The target is a bacterial ester cyclase.

Target sequence: MTAEQNKAIFLRFMDELRKGNLAIIDEVCSPDFAFHSPNWPNWLRGLEGARKLATYGRTLFRDTHGTLDAIIAEGDKVAVRWTLTGTWIGERRPGLPDYGEKVVVGAMSWYRFVDGKIAEDWGTEVFWPSGTPESEIREWRGNP

Starting binder: MPEPAPLPKNLDDDIPYTDEDLEAVIDIAEYHLEQGPEDPESTRRLLEKAKRKLEENRRRRRAA

Here is the predicted structure of the unmutated complex.
Amino acid sequence: MTAEQNKAIFLRFMDELRKGNLAIIDEVCSPDFAFHSPNWPNWLRGLEGARKLATYGRTLFRDTHGTLDAIIAEGDKVAVRWTLTGTWIGERRPGLPDYGEKVVVGAMSWYRFVDGKIAEDWGTEVFWPSGTPESEIREWRGNP
Amino acid sequence: MPEPAPLPKNLDDDIPYTDEDLEAVIDIAEYHLEQGPEDPESTRRLLEKAKRKLEENRRRRRAA
Repeated sequence: MTAEQNKAIFLRFMDELRKGNLAIIDEVCSPDFAFHSPNWPNWLRGLEGARKLATYGRTLFRDTHGTLDAIIAEGDKVAVRWTLTGTWIGERRPGLPDYGEKVVVGAMSWYRFVDGKIAEDWGTEVFWPSGTPESEIREWRGNP
Repeated sequence: MPEPAPLPKNLDDDIPYTDEDLEAVIDIAEYHLEQGPEDPESTRRLLEKAKRKLEENRRRRRAA
């Protein structure tokens, strides 16, 4: 699979998820899928793990709107920058927003493809609280 | 030590959570309980609510 083919697969994956088609996960994700995070060892694996990862945000955010800010592909890798806005409905602890706070989440994700399927997912994110100046959000979003 | 993945504050009765949503909450809540959370009773209540909602989903599918 070429880098451009993997990029097209990823874009289709995101579009189908936005439409609510979770069955795309079985088509596009590897049965050996792994999400890499120190906070979720060993349970975000396989197609079951991919489905959980794809939907878990509904338990933490309400009224979400997402934007793909940039996407690149090279070799067997696809990398994306994206921005999510929403209302936090998760637990409170240091480093997380307050319940009911309108927030912006900036994220970068790194994907490894194997035979045209998403096999590995690395991600990191940052939260901006409701008082964050719009200029800081624009700085994050930058140009593609 | 990295903090466990965040849990929802509650599970809103008006949101139609998928089985996958609820299974993820169950997994993470159980992981929190293994790590010794500051409020284990709140975590257990959330865990039980997620299990109950998952069973409700099963019942709705059987009735349809």

All structures and binding outcomes here are computed predictions, not measurements.

The first step combines P2T, P6N, E20K and I28W, which together are predicted to leave the binder less able to bind the target. The binder settles differently. Its loop residue 6 keeps a backbone hydrogen bond to target Tyr56 but loses Leu60 and Trp88, while residue 2 leaves Pro38. In the first helix, residue 20 trades a salt bridge with target Arg51 for one with Asp63, and the bulky Trp28 abandons target Trp40, Trp43 and Tyr56 for Thr55 and Thr59. Lost nonpolar contact is a plausible cost, but the starting design remains the baseline without any one change being singled out.

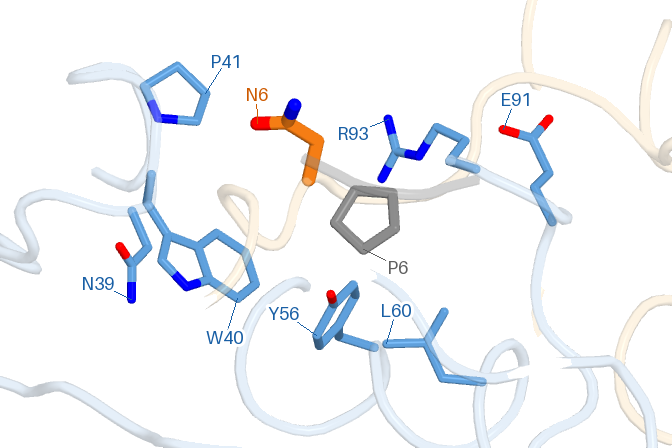
P6N near target Tyr56 and Leu60, with the old side chain gray, the new one orange and target residues blue. The close-ups each come from a single predicted structure, whose polar contacts are dashed; only those that persist from model to model count as bonds in the text.

The next step is Y17T, which I'd call a predicted loser for binding. The binder's loop residue Tyr17 rests against target Thr59, whereas threonine finds no lasting partner and the pose shifts. The shorter side chain probably cannot span the gap.

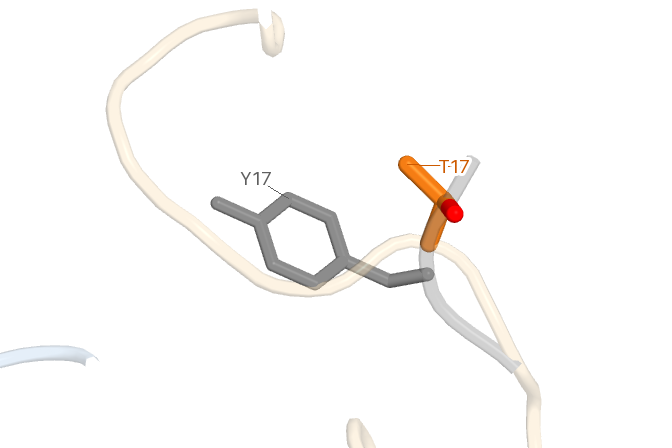
Y17T, with the old binder laid onto the new pose and no target residue close enough to draw.

For predicted binding, the combination of P2Y, P6R, A24D and I28L is strongly detrimental. No reliable placement emerges, so the new contacts are unknown. In the baseline, binder Ala24 lies against target Lys52 and Tyr56, and Pro6 against Leu60 and Trp88. Charged groups could be costly in such close quarters, though the changes cannot be separated.

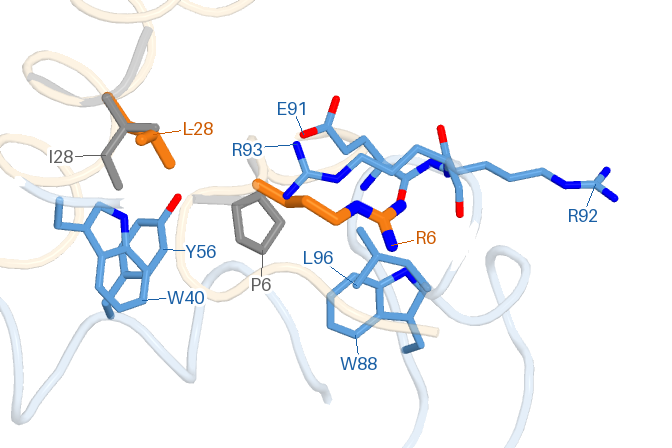
P6R and I28L laid onto the earlier pose, near target Trp40, Tyr56 and Trp88.

The variant with P6E, L7I and Y17L is predicted to bind far less avidly than the baseline. Its position on the target is again uncertain. Binder Leu7 normally hydrogen-bonds to target Glu91 through its backbone, which a branched isoleucine might distort. The loss could equally come from replacing the rings of binder Pro6 and Tyr17.

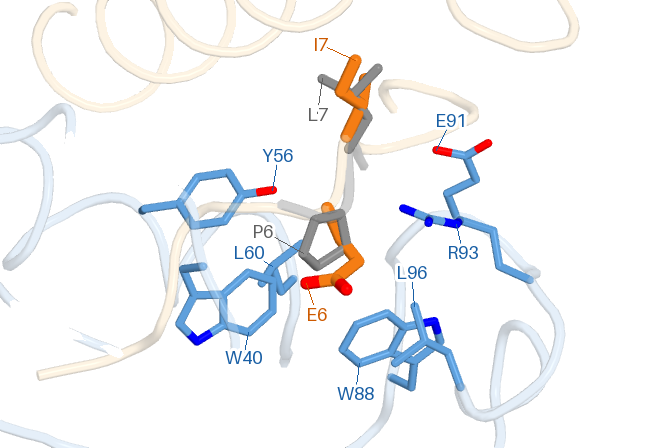
P6E and L7I beside target Leu60, Trp88 and Glu91.

When you put P8S, E20Y, A24L and D27E into the binder, predicted affinity falls sharply. With no dependable complex, only the old contacts offer clues. The changes remove the binder's Pro8 ring from target Thr59 and the Glu20 charge from Arg51, enlarge the small Ala24, and lengthen the acid that pairs with target Lys52.

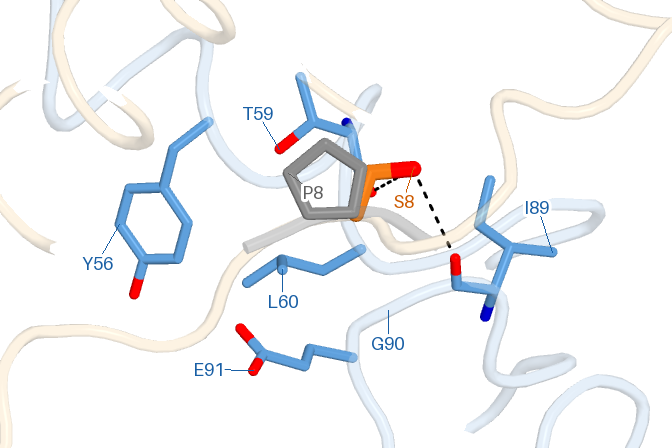
P8S near target Thr59 and Leu60.

Introducing E23L leaves predicted affinity about the same. Glu23, in the binder's first helix, sits near the like charge of target Glu48. Leucine removes that apparent repulsion but only grazes Glu48 and Lys52, while binder Asp14 gains a salt bridge to target Arg62. The position seems peripheral, and the change is not kept.

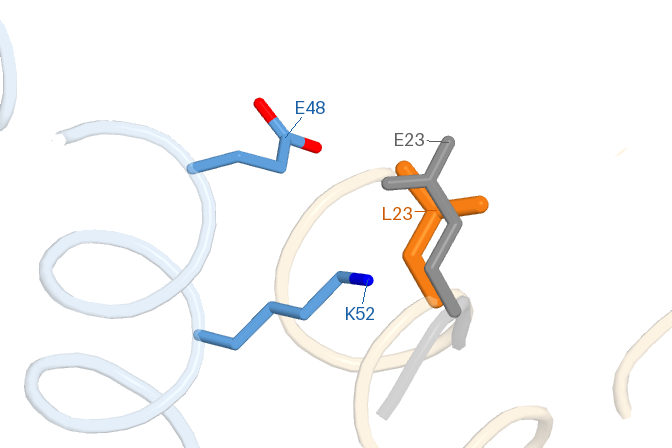
E23L beside target Glu48 and Lys52.

Together, L7R, K9P, Y17W and I28V are expected to leave the binder much less able to bind. No trustworthy pose shows why. One suspect is proline at binder position 9, where the baseline has a main-chain hydrogen bond with target Ile89: proline lacks an amide hydrogen and restricts backbone shape. The other changes may contribute too.

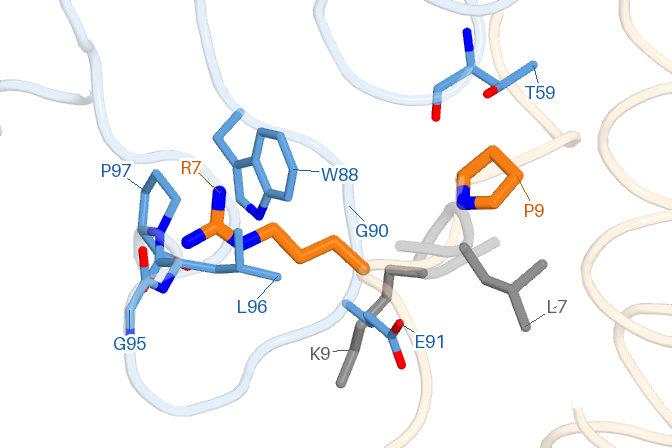
L7R and K9P laid onto the earlier pose, near target Trp88, Gly90 and Glu91.

The following step is A5P, and I'd call it a predicted winner. Ala5, in the binder's opening loop, touches target Trp40 and shares a backbone hydrogen bond with Asn39. Proline gives up that bond but nestles against Asn39, Trp40 and Pro41. Broader contact and a stiffer loop may outweigh the loss, and this variant becomes the baseline.

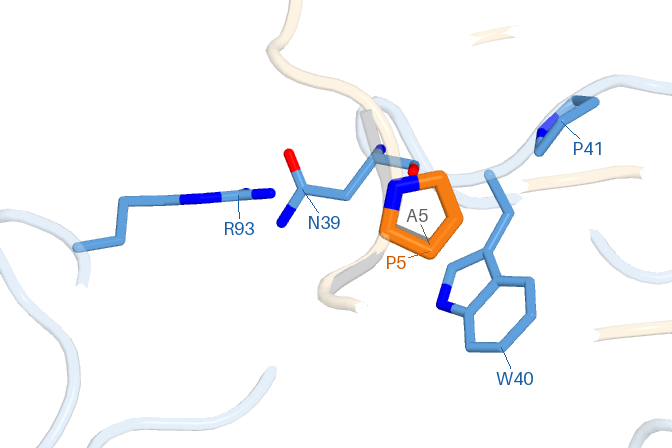
A5P against target Asn39, Trp40 and Pro41.

For modelled binding, Y17F is detrimental. The binder's ring still meets target Thr59 without its hydroxyl, so the local contact does not explain the result. Elsewhere, salt bridges from binder Asp12 to target Arg62 and from Glu20 to Arg51 disappear as other contacts form. Since threonine also fares worse, both ring and hydroxyl may help position this loop.

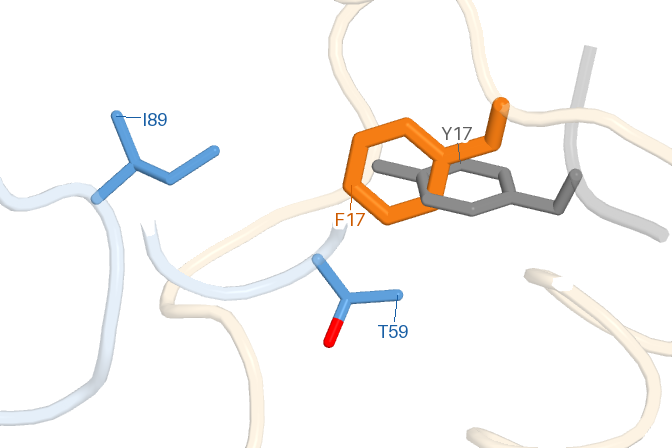
Y17F near target Thr59 and Ile89.

The variant carrying D21E, I28V and S42R is predicted to bind more avidly than the baseline. In the binder's first helix, the longer Glu21 keeps the salt bridge to target Arg58 and lies along Thr55 instead of hydrogen-bonding to it. Val28 retains isoleucine's aromatic neighbors, target Trp40, Trp43 and Tyr56. In the second helix, Arg42 just reaches target Glu91, where serine had no regular partner. All three changes enter the baseline, and none can be credited alone.

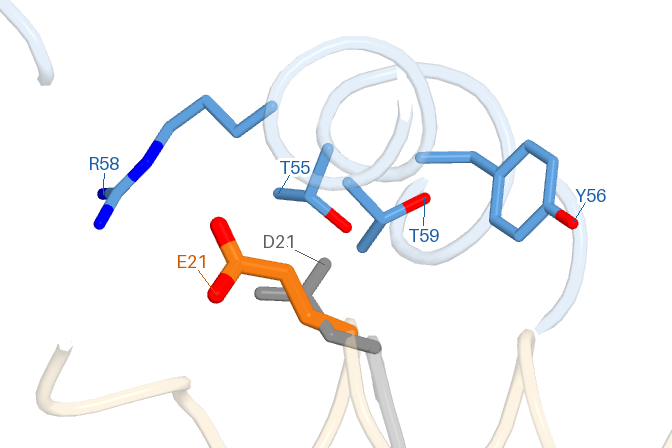
D21E alongside target Thr55, Arg58 and Thr59.

When you put P2I into the binder, predicted affinity holds. Near the start of the chain, isoleucine covers target Pro38 as proline does and also reaches Asn39. Either nonpolar side chain seems adequate, and the baseline keeps proline.

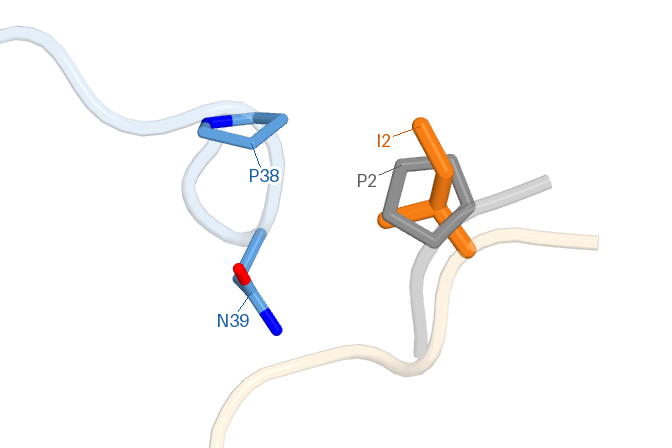
P2I beside target Pro38 and Asn39.

Introducing P5A, K9A, N10D and I15V, all in the binder's opening loop, increases predicted affinity. Ala5 restores the backbone hydrogen bond with target Asn39. Ala9 keeps lysine's backbone bond to Ile89 and contact with Tyr99, and adds Gly90, perhaps because a small side chain allows a closer approach. Binder residue 10 stays out of contact, and residue 15 loses a faint touch on target Arg62. The set becomes the baseline. Because the reversal at position 5 comes with other changes, it does not show that alanine beats proline there.

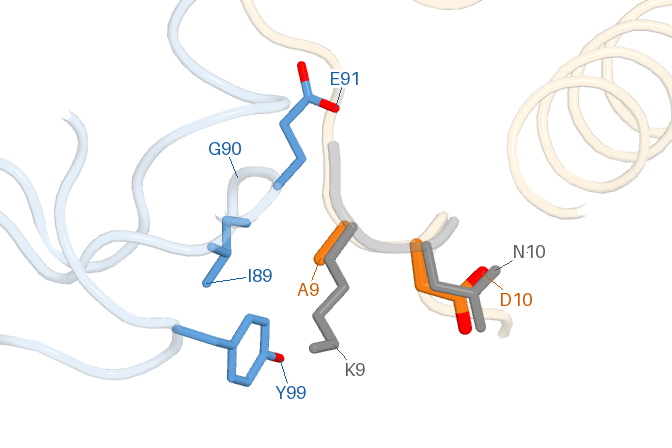
K9A and N10D near target Ile89, Gly90 and Tyr99.

The changes E3K, E21D and R42K are predicted to leave the binder less able to bind. In this baseline, binder Glu3 forms a salt bridge with target Arg93, and Arg42 now forms one with Glu91. Both vanish with the lysines, although residue 3 keeps its backbone bond to target Asn39. Asp21 pairs with target Arg58 but loses glutamate's broader contact with Thr55 and Thr59. Charge and reach both plausibly matter.

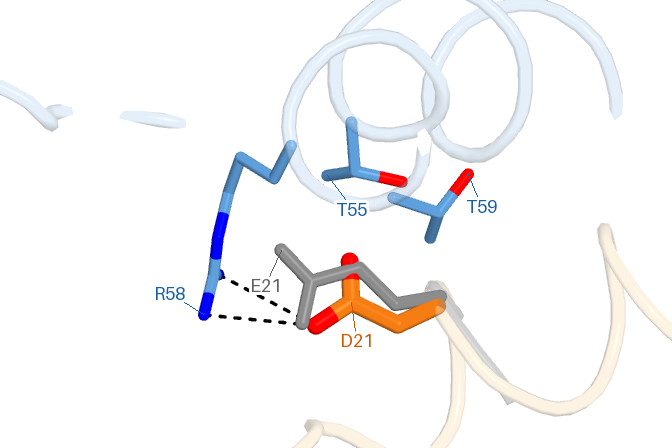
E21D near target Thr55, Arg58 and Thr59.

A further step makes P6E alone, which I'd call a predicted loser. Glutamate preserves the binder's backbone bond to target Tyr56 and its contacts with Leu60, Trp88 and Leu96. However, it brings a charge into this nonpolar patch, close to the like charge of target Glu125, and binder Glu3 loses some contact with Arg93. Proline's rigid, uncharged ring seems the better fit, consistent with the earlier asparagine, arginine and glutamate combinations.

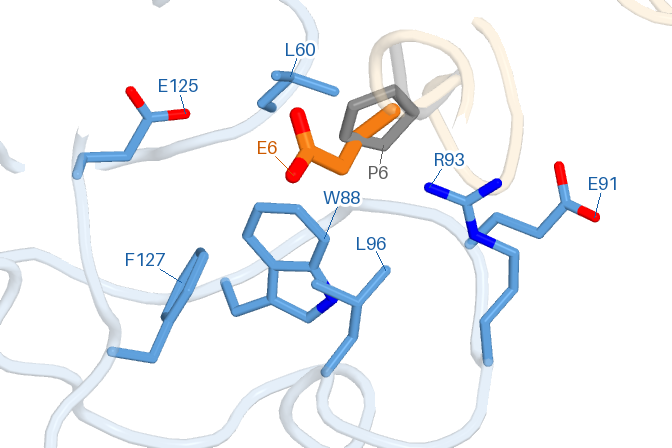
P6E among target Leu60, Trp88, Leu96 and Glu125.

For predicted binding, L7H with E20N, H32K and R42N is strongly detrimental. Binder His7 keeps the backbone bonds to target Glu91, and residue 20 stays marginal. Asn42 loses the salt bridge to Glu91. Lys32 takes it over, but sits near the positive target Arg93. Binder Glu3 also loses its bond to target Asn39, and Pro6 slips from Leu60, suggesting that the combination unsettles the opening loop.

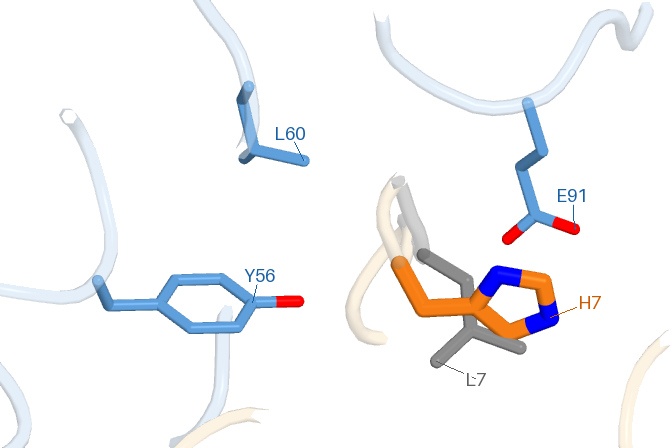
L7H near target Tyr56, Leu60 and Glu91.

The variant with A9K, E21D, R42S and K51R is expected to bind less avidly than the baseline. Binder Lys9 loses target Gly90, and Ser42 loses the salt bridge with Glu91. Asp21 bonds to target Thr55 and Arg58 but no longer lies against Thr59, while binder residue 51 stays away from the interface. The result fits the earlier gains with Ala9, Glu21 and Arg42 without isolating any of them.

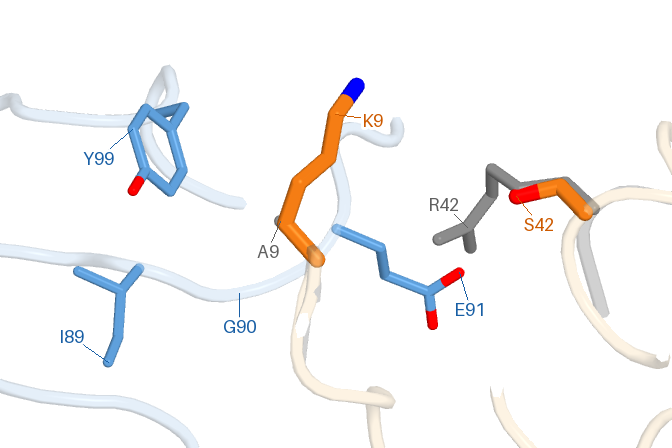
A9K and R42S near target Gly90, Glu91 and Tyr99.

The best design is the baseline reached with P5A, K9A, N10D and I15V. It differs from the start by K9A, N10D, I15V, D21E, I28V and S42R, has a confidently modelled interface, and is predicted to bind far better.

Final binder: MPEPAPLPADLDDDVPYTDEELEAVIDVAEYHLEQGPEDPERTRRLLEKAKRKLEENRRRRRAA

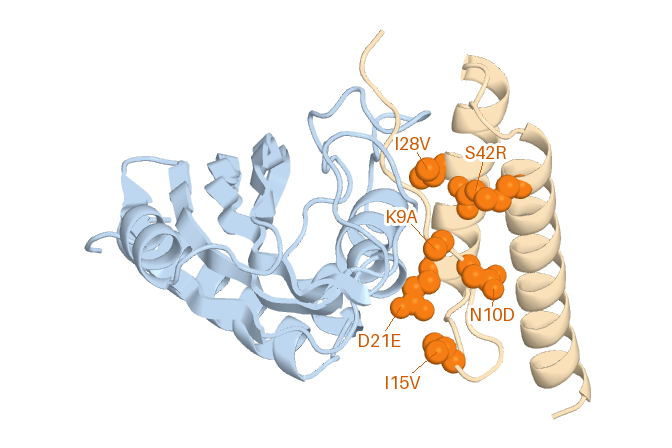
The final complex, with the target pale blue, the binder pale orange and side chains that differ from the start as orange spheres.

The predictions favor a binder whose opening loop hydrogen-bonds through its backbone to target Asn39, Tyr56, Ile89, Glu91 and Arg93. Within that loop, they favor proline at position 6 against the target's Leu60, Trp88 and Leu96, and alanine or proline at 5. Tyrosine is preferred at binder position 17, joining Pro8 and Val25 around target Thr59. These preferences at 5, 6 and 17 draw on single changes, as does the tolerance seen at 2 and 23.

Less directly, the predictions favor a small residue at binder position 9, compact nonpolar residues at 24 and 28 against the target's aromatic rings, and glutamate at 21 along Thr55, Arg58 and Thr59. Complementary charges complete the interface: binder Glu3 with target Arg93, Asp27 with Lys52, and Arg42 with Glu91. The predictions argue against an acid at position 6 and against trimming Tyr17. From combined changes only, they also caution against proline at 9, a bulky ring at 28, a positive charge at 3 and replacing the arginine at 42.